User: The target is 3-methyl-2-oxobutanoate hydroxymethyltransferase from Neisseria meningitidis.

Target sequence: MITVNTLQKMKAAGEKIAMLTAYESSFAALMDDAGVDVLLVGDSLGMAVQGRQSTLPVSLRDMCYHTECVARGAKNAMIVSDLPFGAYQQSKEQAFAAAAELMAAGAHMVKLEGGVWMAETTEFLQMRGIPVCAHIGLTPQSVFAFGGYKVQGRGGKAQALLNDAKAHDDAGAAVVLMECVPAELAKKVTESVSCPTIGIGAGVDCDGQVLVMHDMLGIFPGKTAKFVKNFMQGQSSIQAAVRAYVAEVKAKTFPAAEHIFAD

Starting nanobody, numbered sequentially along the chain: QVQLQESGGGLVQPGGSLRLSCAASGDTFSIRRVGWYRQSPGKQRELVATITSKDNADHVYSVKGRFTISRENAKNAWYLQMNSLKPEDTGVYYCHAIARGSGSSWGQGTQVTVSS

The predicted pose of the binder on its target:
Amino acid sequence: MITVNTLQKMKAAGEKIAMLTAYESSFAALMDDAGVDVLLVGDSLGMAVQGRQSTLPVSLRDMCYHTECVARGAKNAMIVSDLPFGAYQQSKEQAFAAAAELMAAGAHMVKLEGGVWMAETTEFLQMRGIPVCAHIGLTPQSVFAFGGYKVQGRGGKAQALLNDAKAHDDAGAAVVLMECVPAELAKKVTESVSCPTIGIGAGVDCDGQVLVMHDMLGIFPGKTAKFVKNFMQGQSSIQAAVRAYVAEVKAKTFPAAEHIFAD
Amino acid sequence: QVQLQESGGGLVQPGGSLRLSCAASGDTFSIRRVGWYRQSPGKQRELVATITSKDNADHVYSVKGRFTISRENAKNAWYLQMNSLKPEDTGVYYCHAIARGSGSSWGQGTQVTVSS
């Protein structure tokens, strides 16, 4: 069973964490058997499963349903579930109520989005026995405030991202996740925090990697991001593609230069 | 900690065969997965084949039917049998092991050259 302690040991030993999104029991079982360390029940299901144009309409009920499905399929992998938009941003007490429902549905950790302004909520949940993955950088629940999906932390904004990571680490976050962050900045963040870091579009020097299942299997019908590699290419089965993902994350051959952002 | 040593590379004519070996020492019983990678001239290191401790063997399409990954538990060794070699197979071949609790390890590599 992969635990928060297991992830900390993996960072210390230099073993990269392999993480993928999962939304139902059969893929959860497949990924668990293939050696994926962490399954993310992501609010990305709004786009990848429900066909919506953003993650904003995903409800807590949806997240609990999919968390239960994943929990039935996974035996060893850690389950991280997204707190959905509107279920936690208002107050730390709101966040706790929503997080408790996800934990009861089978999550071992919850993921929230936001920088320094969410650190108090991270601390509140951690102190009450709910492990937190703090998602910084590009935060999809804030897409309309950003004006789109843009690389985060370039130029003068690099220090703010470092401060965000440090605030969550100081608050006791179990994991810091960085999305669409220049690879050099993500390396600096990883070296400056005690908790494991997981990247998506953040370069090879994070302590682990995450991708959306539908992207890495080449089945998402929309545009895919620069940081996506289609692991079905060159493989004869879905099982082989997932095993290749695990192997390449841990060997540091993914992400490659074409999958990263420069400062 | 796991240490890996590759051997078996060399110069071979097109159509020939080689058997690469990867010998492991240290905390070898924790090894969950071994992969063979190759680095062709001017390219990045790419996955060729993997095998798990449950004997799930996967090969990329470009070598399927020609290469076979295997392991020998008694010797803590993994092999890549390479048949029907082509000039495109030229490169440095590395083994990589994933061991829970000990992290991951690379070997030093062994050169394979396919030319007439």
């Amino acid at each position: 069973m992969i635990t928060v302690n297991t992830l900390q040991k993996m960072k210390a030993a230099g073993e990269k964490i392999a993480m993928l999104t999962a939304y139902e029991s059969s893929f959860a079982a497949l990924m668990d058997d293939a050696g994926v360390d962490v399954l993310l029940v992501g609010d990305s299901l709004g786009m990848a499963v429900q066909g919506r144009q953003s993650t904003l309409p995903v409800s807590l009920r949806d997240m609990c349903y999919h968390t239960e499905c994943v929990a039935r399929g996974a035996k060893n992998a850690m389950i991280v579930s997204d707190l959905p938009f509107g279920a936690y941003q208002q107050s730390k007490e709101q966040a706790f109520a929503a997080a408790a429902e996800l934990m009861a549905a089978g999550a071992h950790m919850v993921k929230l989005e936001g920088g320094v302004w969410m650190a108090e909520t991270t601390e509140f949940l951690q102190m009450r026995g709910i492990p937190v993955c703090a998602h910084i950088g590009l935060t999809p629940q804030s897409v309309f405030a950003f004006g789109g999906y843009k690389v985060q932390g370039r130029g003068g904004k690099a220090q703010a991202l470092l401060n965000d990571a440090k605030a969550h680490d100081d608050a006791g976050a179990a994991v810091v996740l960085m999305e669409c962050v220049p690879a050099e900045l993500a390396k600096k963040v990883t070296e400056s925090v005690s908790c494991p870091t997981i990247g998506i579009g953040a370069g090879v020097d994070c302590d682990g990697q995450v991708l959306v299942m539908h992207d890495m299997l080449g089945i998402f019908p929309g545009k895919t991001a620069k940081f996506v590699k289609n692991f079905m290419q060159g493989q004869s089965s879905i099982q082989a593609a997932v095993r290749a993902y695990v192997a390449e994350v841990k060997a540091k051959t993914f992400p490659a230069a074409e999958h990263i952002f420069a400062d | 900690q796991v240490q890996l040593q590759e051997s078996g590379g060399g110069l071979v004519q097109p159509g020939g065969s080689l058997r690469l070996s990867c010998a492991a020492s240290g905390d070898t019983f924790s090894i969950r997965r071994v992969g063979w990678y190759r680095q062709s001239p001017g390219k990045q290191r790419e996955l060729v084949a993997t095998i798990t401790s449950k004997d799930n063997a996967d090969h990329v399409y470009s070598v399927k039917g020609r290469f076979t990954i295997s392991r020998e538990n008694a010797k803590n060794a993994w092999y890549l049998q390479m048949n029907s070699l082509k000039p495109e197979d030229t490169g440095v071949y590395y083994c990589h092991a994933i061991a829970r609790g000990s992290g991951s390890s690379w070997g030093q590599g062994t050169q394979v050259t396919v030319s007439s």

All structures and binding effects here are predictions, and none of these binders has been made or tested.

How does changing the binder's threonine 52 to tyrosine affect affinity?

Advisor: It is predicted to lower it sharply. Thr52, in CDR2, only grazes the target's Arg243, and with tyrosine no reliable binding arrangement emerges. There may be too little room for a ring.

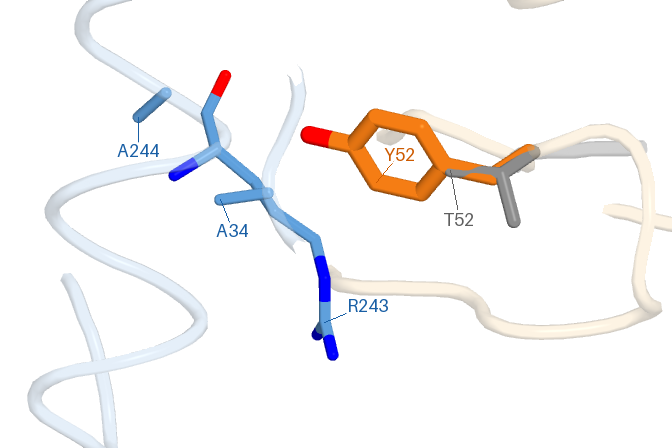
Threonine 52 to tyrosine, overlaid on the earlier pose near target Ala34, Arg243 and Ala244, with the old side chain gray, the new one orange and target residues blue. Here and below, any dashes link polar atoms that lie close in one sampled model; the text follows the consensus of the predictions, so the two can differ.

User: Would the binder bind better or worse after changing arginine 32 to phenylalanine?

Advisor: Much worse, by prediction. Arg32, in CDR1, has no lasting contact with the target, yet the mutant finds no convincing pose. The contacts don't explain this.

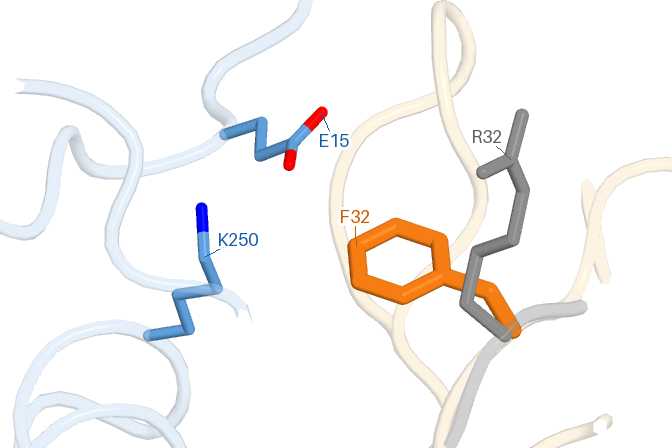
Arginine 32 to phenylalanine, with target Glu15 and Lys250.

User: Give me a call on serine 102 to arginine: keep, cut or indifferent?

Advisor: Indifferent; predicted binding is flat, so serine stays. Either side chain at this CDR3 position just brushes the target's Ala13, and the added charge finds no partner.

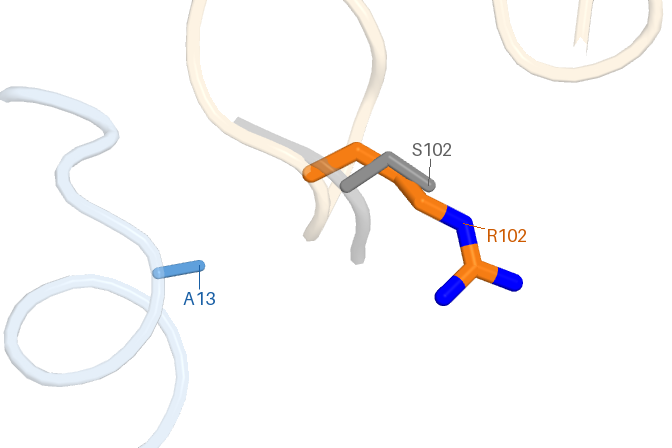
Serine 102 to arginine, with target Ala13.

User: Does the arginine 33 to lysine mutant hold the target more tightly?

Advisor: No, its modelled grip loosens greatly. Arg33, in CDR1, hydrogen-bonds to the backbone of the target's Ala34 and rests against Val246. Lysine yields no dependable pose, so positive charge alone seems insufficient here.

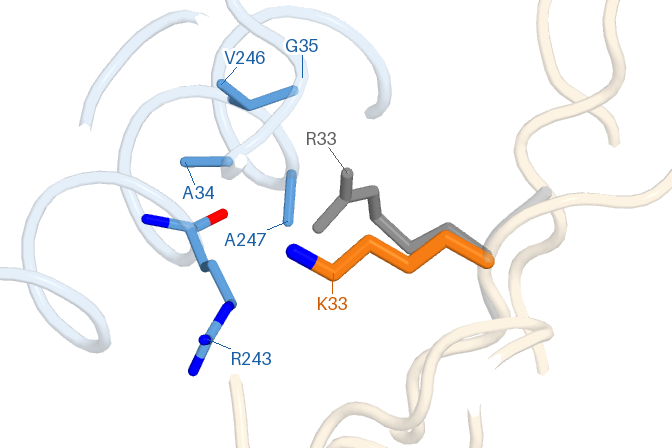
Arginine 33 to lysine, overlaid on the earlier pose near target Ala34, Arg243, Val246 and Ala247.

User: By your best estimate, does glycine 101 to phenylalanine strengthen, weaken or preserve binding?

Advisor: It strengthens it greatly, by this estimate, and the mutant becomes the running best. Gly101, in CDR3, hardly reaches the target's Ala13 and Glu15. Phenylalanine lies against Thr6, Lys9 and Met10 on a target helix, and its backbone hydrogen-bonds to Glu15. Covering the nonpolar parts of those side chains probably outweighs the loss of a hydrogen bond from binder Ser104 to the backbone of target Lys250.

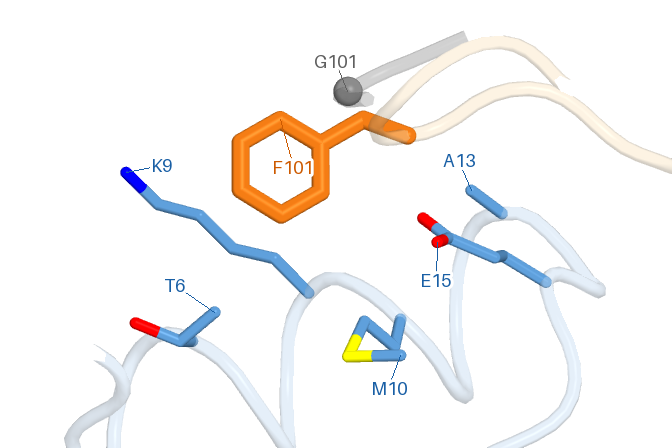
Glycine 101 to phenylalanine, with target Thr6, Lys9, Met10 and Glu15.

User: Does the asparagine 56 to glycine mutant bind more tightly or more loosely than the running best?

Advisor: Far more loosely, the prediction says. Asn56, in CDR2, leans on the target's Arg243, while glycine keeps no stable contact. Removing the side chain probably costs that support and may also make the loop floppier.

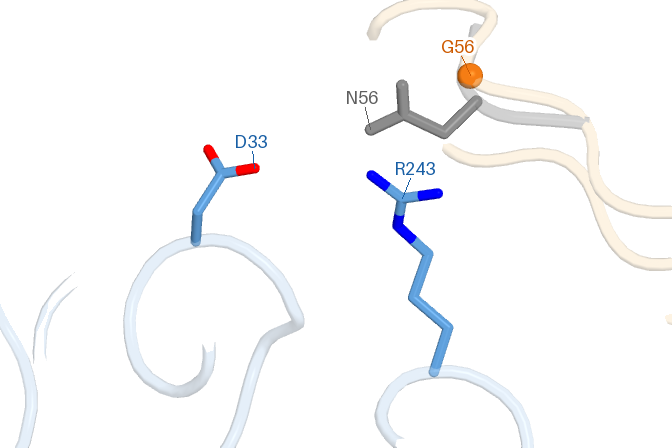
Asparagine 56 to glycine, with target Asp33 and Arg243.

User: What does arginine 33 to methionine do to affinity?

Advisor: It is predicted to raise it, and this mutant, which retains Phe101, is now the running best. Arg33 has the hydrogen bond to target Ala34 and contacts with Val246 and Ala247. Methionine gives up the bond and settles against Arg243 and Ala247. A flexible, uncharged chain may suit this largely nonpolar patch beside a positive target residue, which could also be why lysine, charged but lacking arginine's reach, does poorly.

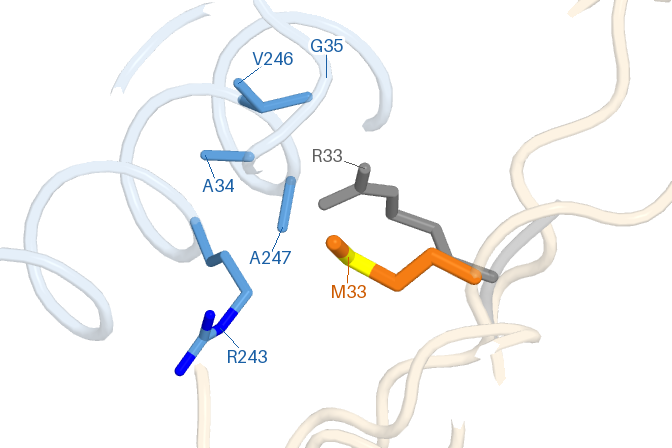
Arginine 33 to methionine, with target Ala34, Arg243, Val246 and Ala247.

User: Is binding better or worse after glycine 103 to asparagine?

Advisor: Neither; it is expected to be similar, so glycine stays. Both residues form a backbone-to-backbone hydrogen bond from CDR3 to the target's Ala13. Asparagine adds contact with Gly14 and a hydrogen bond to Lys252, but these may do little more than replace interactions with water.

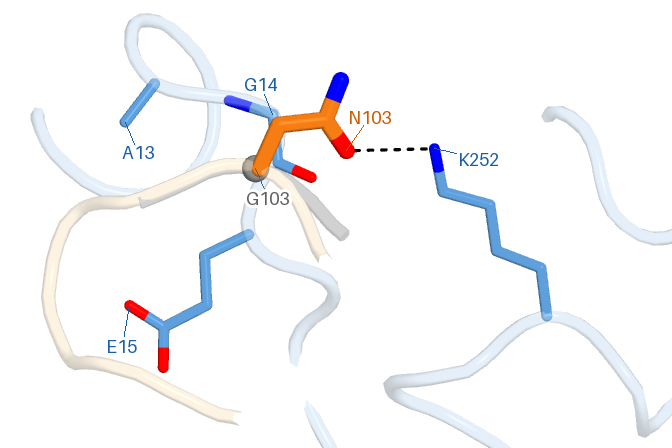
Glycine 103 to asparagine, with target Ala13, Gly14 and Lys252.

User: Keep, cut or indifferent on asparagine 56 to aspartate?

Advisor: Indifferent; computed binding is level, and the change is not carried forward. Aspartate preserves asparagine's contact with the target's Arg243 and adds a salt bridge to it. It also brings a negative charge near the target's Asp33, so attraction and repulsion may cancel.

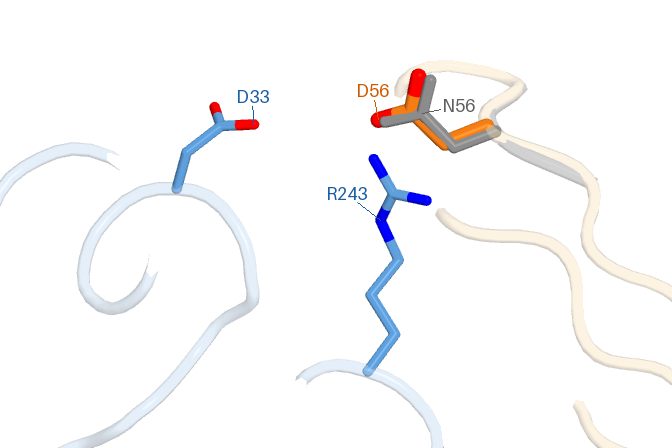
Asparagine 56 to aspartate, with target Asp33 and Arg243.

User: Does asparagine 56 to glutamate give a tighter hold?

Advisor: Seemingly not; the predicted grip stays similar, and asparagine remains. The longer acid makes the same trade, pairing with target Arg243 while approaching Asp33. Asparagine, aspartate and glutamate all rest on Arg243 and glycine does not, suggesting that this contact matters more than charge.

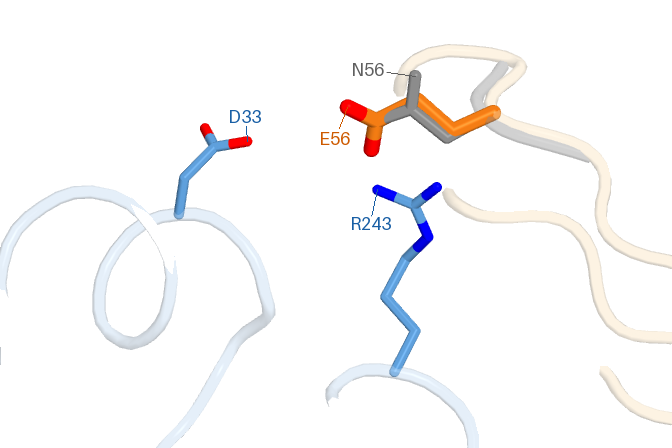
Asparagine 56 to glutamate, with target Asp33 and Arg243.

User: Would you estimate that serine 102 to tyrosine strengthens, weakens or preserves binding?

Advisor: Preserves it, by this estimate, leaving the running best unchanged. Ser102 now skims the target's Ala13, Gly14 and Glu15, and tyrosine only skims Ala13 and Glu15. Unlike its neighbor Phe101, this ring appears to have no surface to cover.

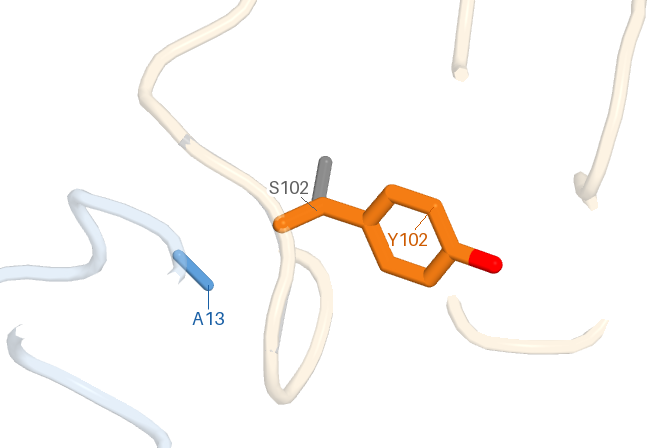
Serine 102 to tyrosine, with target Ala13.

User: Is the serine 102 to lysine mutant tighter or looser than the running best?

Advisor: Neither; it is predicted to bind about as well and is not adopted. Of serine's faint contacts, lysine retains only target Ala13, and binder Met33 loses touch with target Arg243 at no evident cost. Position 102 probably faces mostly solvent.

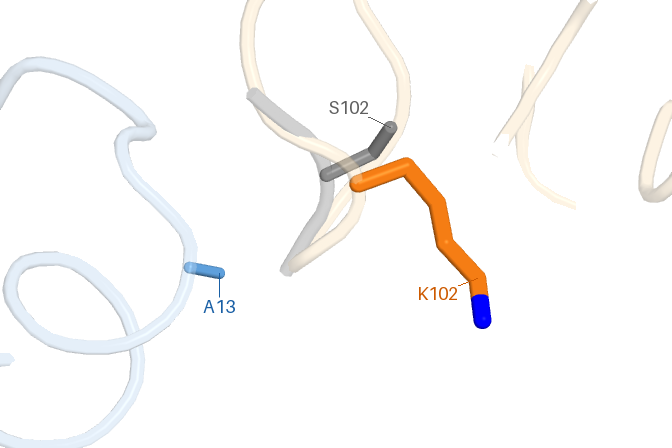
Serine 102 to lysine, with target Ala13.

User: How does phenylalanine 101 to lysine affect affinity?

Advisor: It lowers predicted affinity, so phenylalanine stays. The ring's contacts with target Thr6, Lys9 and Met10 vanish, as does the backbone bond to Glu15, and lysine, like the original glycine, scarcely meets Ala13 and Glu15. Binder Ser104 regains its bond to target Lys250, but binder Arg100 stops pressing on Glu15, Gly103 loses its bond to Ala13, and Met33 leaves Arg243. The ring seems to help seat the whole loop.

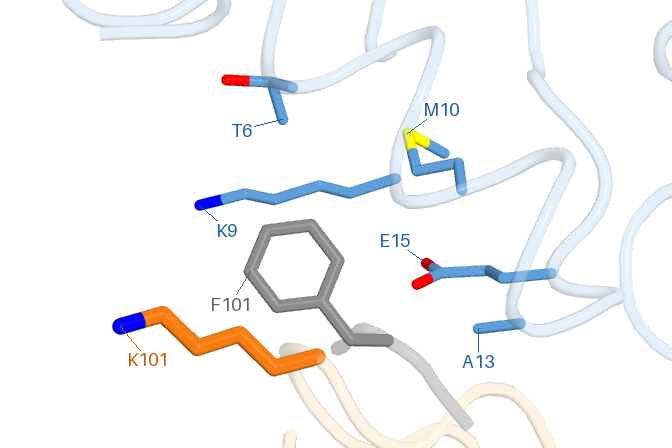
Phenylalanine 101 to lysine, with target Thr6, Lys9, Met10, Ala13 and Glu15.

User: Would the binder bind better or worse after changing threonine 52 to isoleucine?

Advisor: Far worse, as modelled, so threonine stays. Isoleucine swaps a glancing contact with target Arg243 for one with Ala34, and the binder shifts. Its Met33 and Asn56 come away from Arg243, and its Asp58 from Ala240. Since tyrosine also does badly, this position may need threonine's small size, its hydroxyl or both.

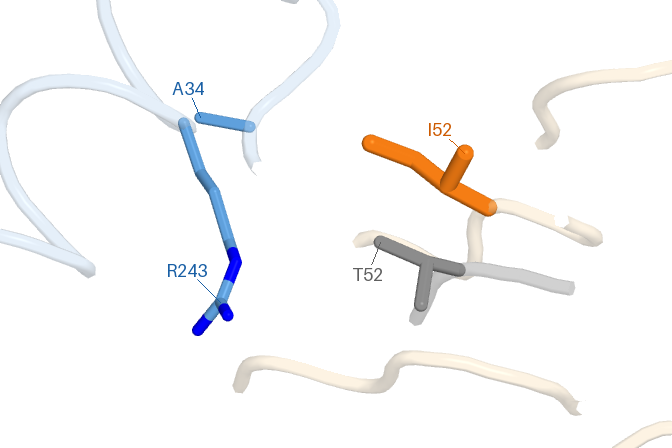
Threonine 52 to isoleucine, with target Ala34 and Arg243.

User: What is your call on serine 104 to aspartate: keep, cut or indifferent?

Advisor: Indifferent; predicted binding holds steady, and serine stays. Ser104, in CDR3, lightly touches the target's Gly14, Lys250 and Ala251. Aspartate lies against Lys252 and forms a salt bridge with it, but the cost of drawing both charges out of water may offset the attraction.

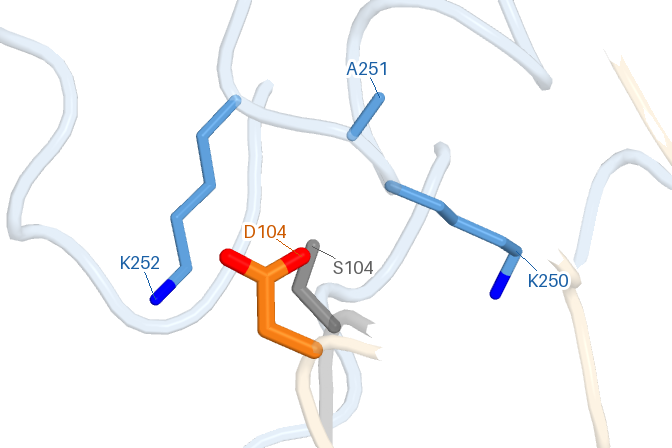
Serine 104 to aspartate, with target Lys250, Ala251 and Lys252.

User: Which design is best overall, and what does this target want from a binder?

Advisor: The best combines glycine 101 to phenylalanine with arginine 33 to methionine. It has a confidently modelled interface and is predicted to bind far better than the starting nanobody.

Final sequence: QVQLQESGGGLVQPGGSLRLSCAASGDTFSIRMVGWYRQSPGKQRELVATITSKDNADHVYSVKGRFTISRENAKNAWYLQMNSLKPEDTGVYYCHAIARFSGSSWGQGTQVTVSS

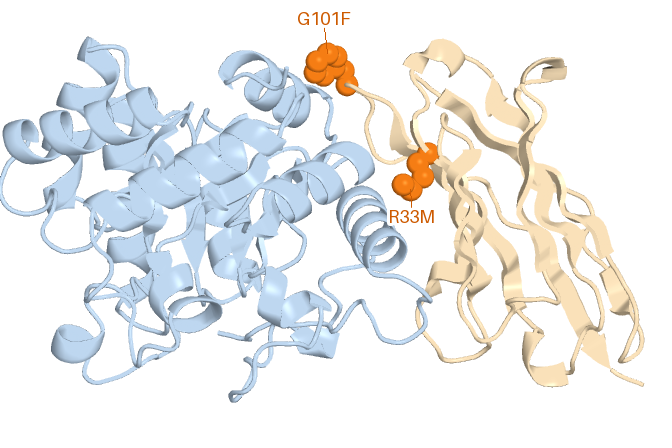
The final complex, with the target pale blue, the binder pale orange and the side chains that differ from the start as orange spheres.

The predictions favor added nonpolar contact at two binder positions: an aromatic ring at 101 against target Thr6, Lys9 and Met10, and a flexible, uncharged chain at 33 against target Arg243 and Ala247. They also favor threonine at 52 and a side chain at 56 that reaches Arg243, whether amide or acid.

The rest of the modelled interface depends largely on residues that are never varied here. The binder's Lys54 forms a salt bridge with target Asp33, its Asp58 with Arg243, and its Arg100 with Glu15 and Asp37. Framework residues Tyr37, Leu47, Tyr61 and Trp106, along with CDR3's His96 and Ile98, cover target residues between Gly234 and Thr253.

The changes tried at binder positions 102 to 104 bring no predicted gain, even with a new hydrogen bond or salt bridge. The predictions argue against lysine at 33 or 101, larger hydrophobic side chains at 52, glycine at 56 and phenylalanine in place of Arg32.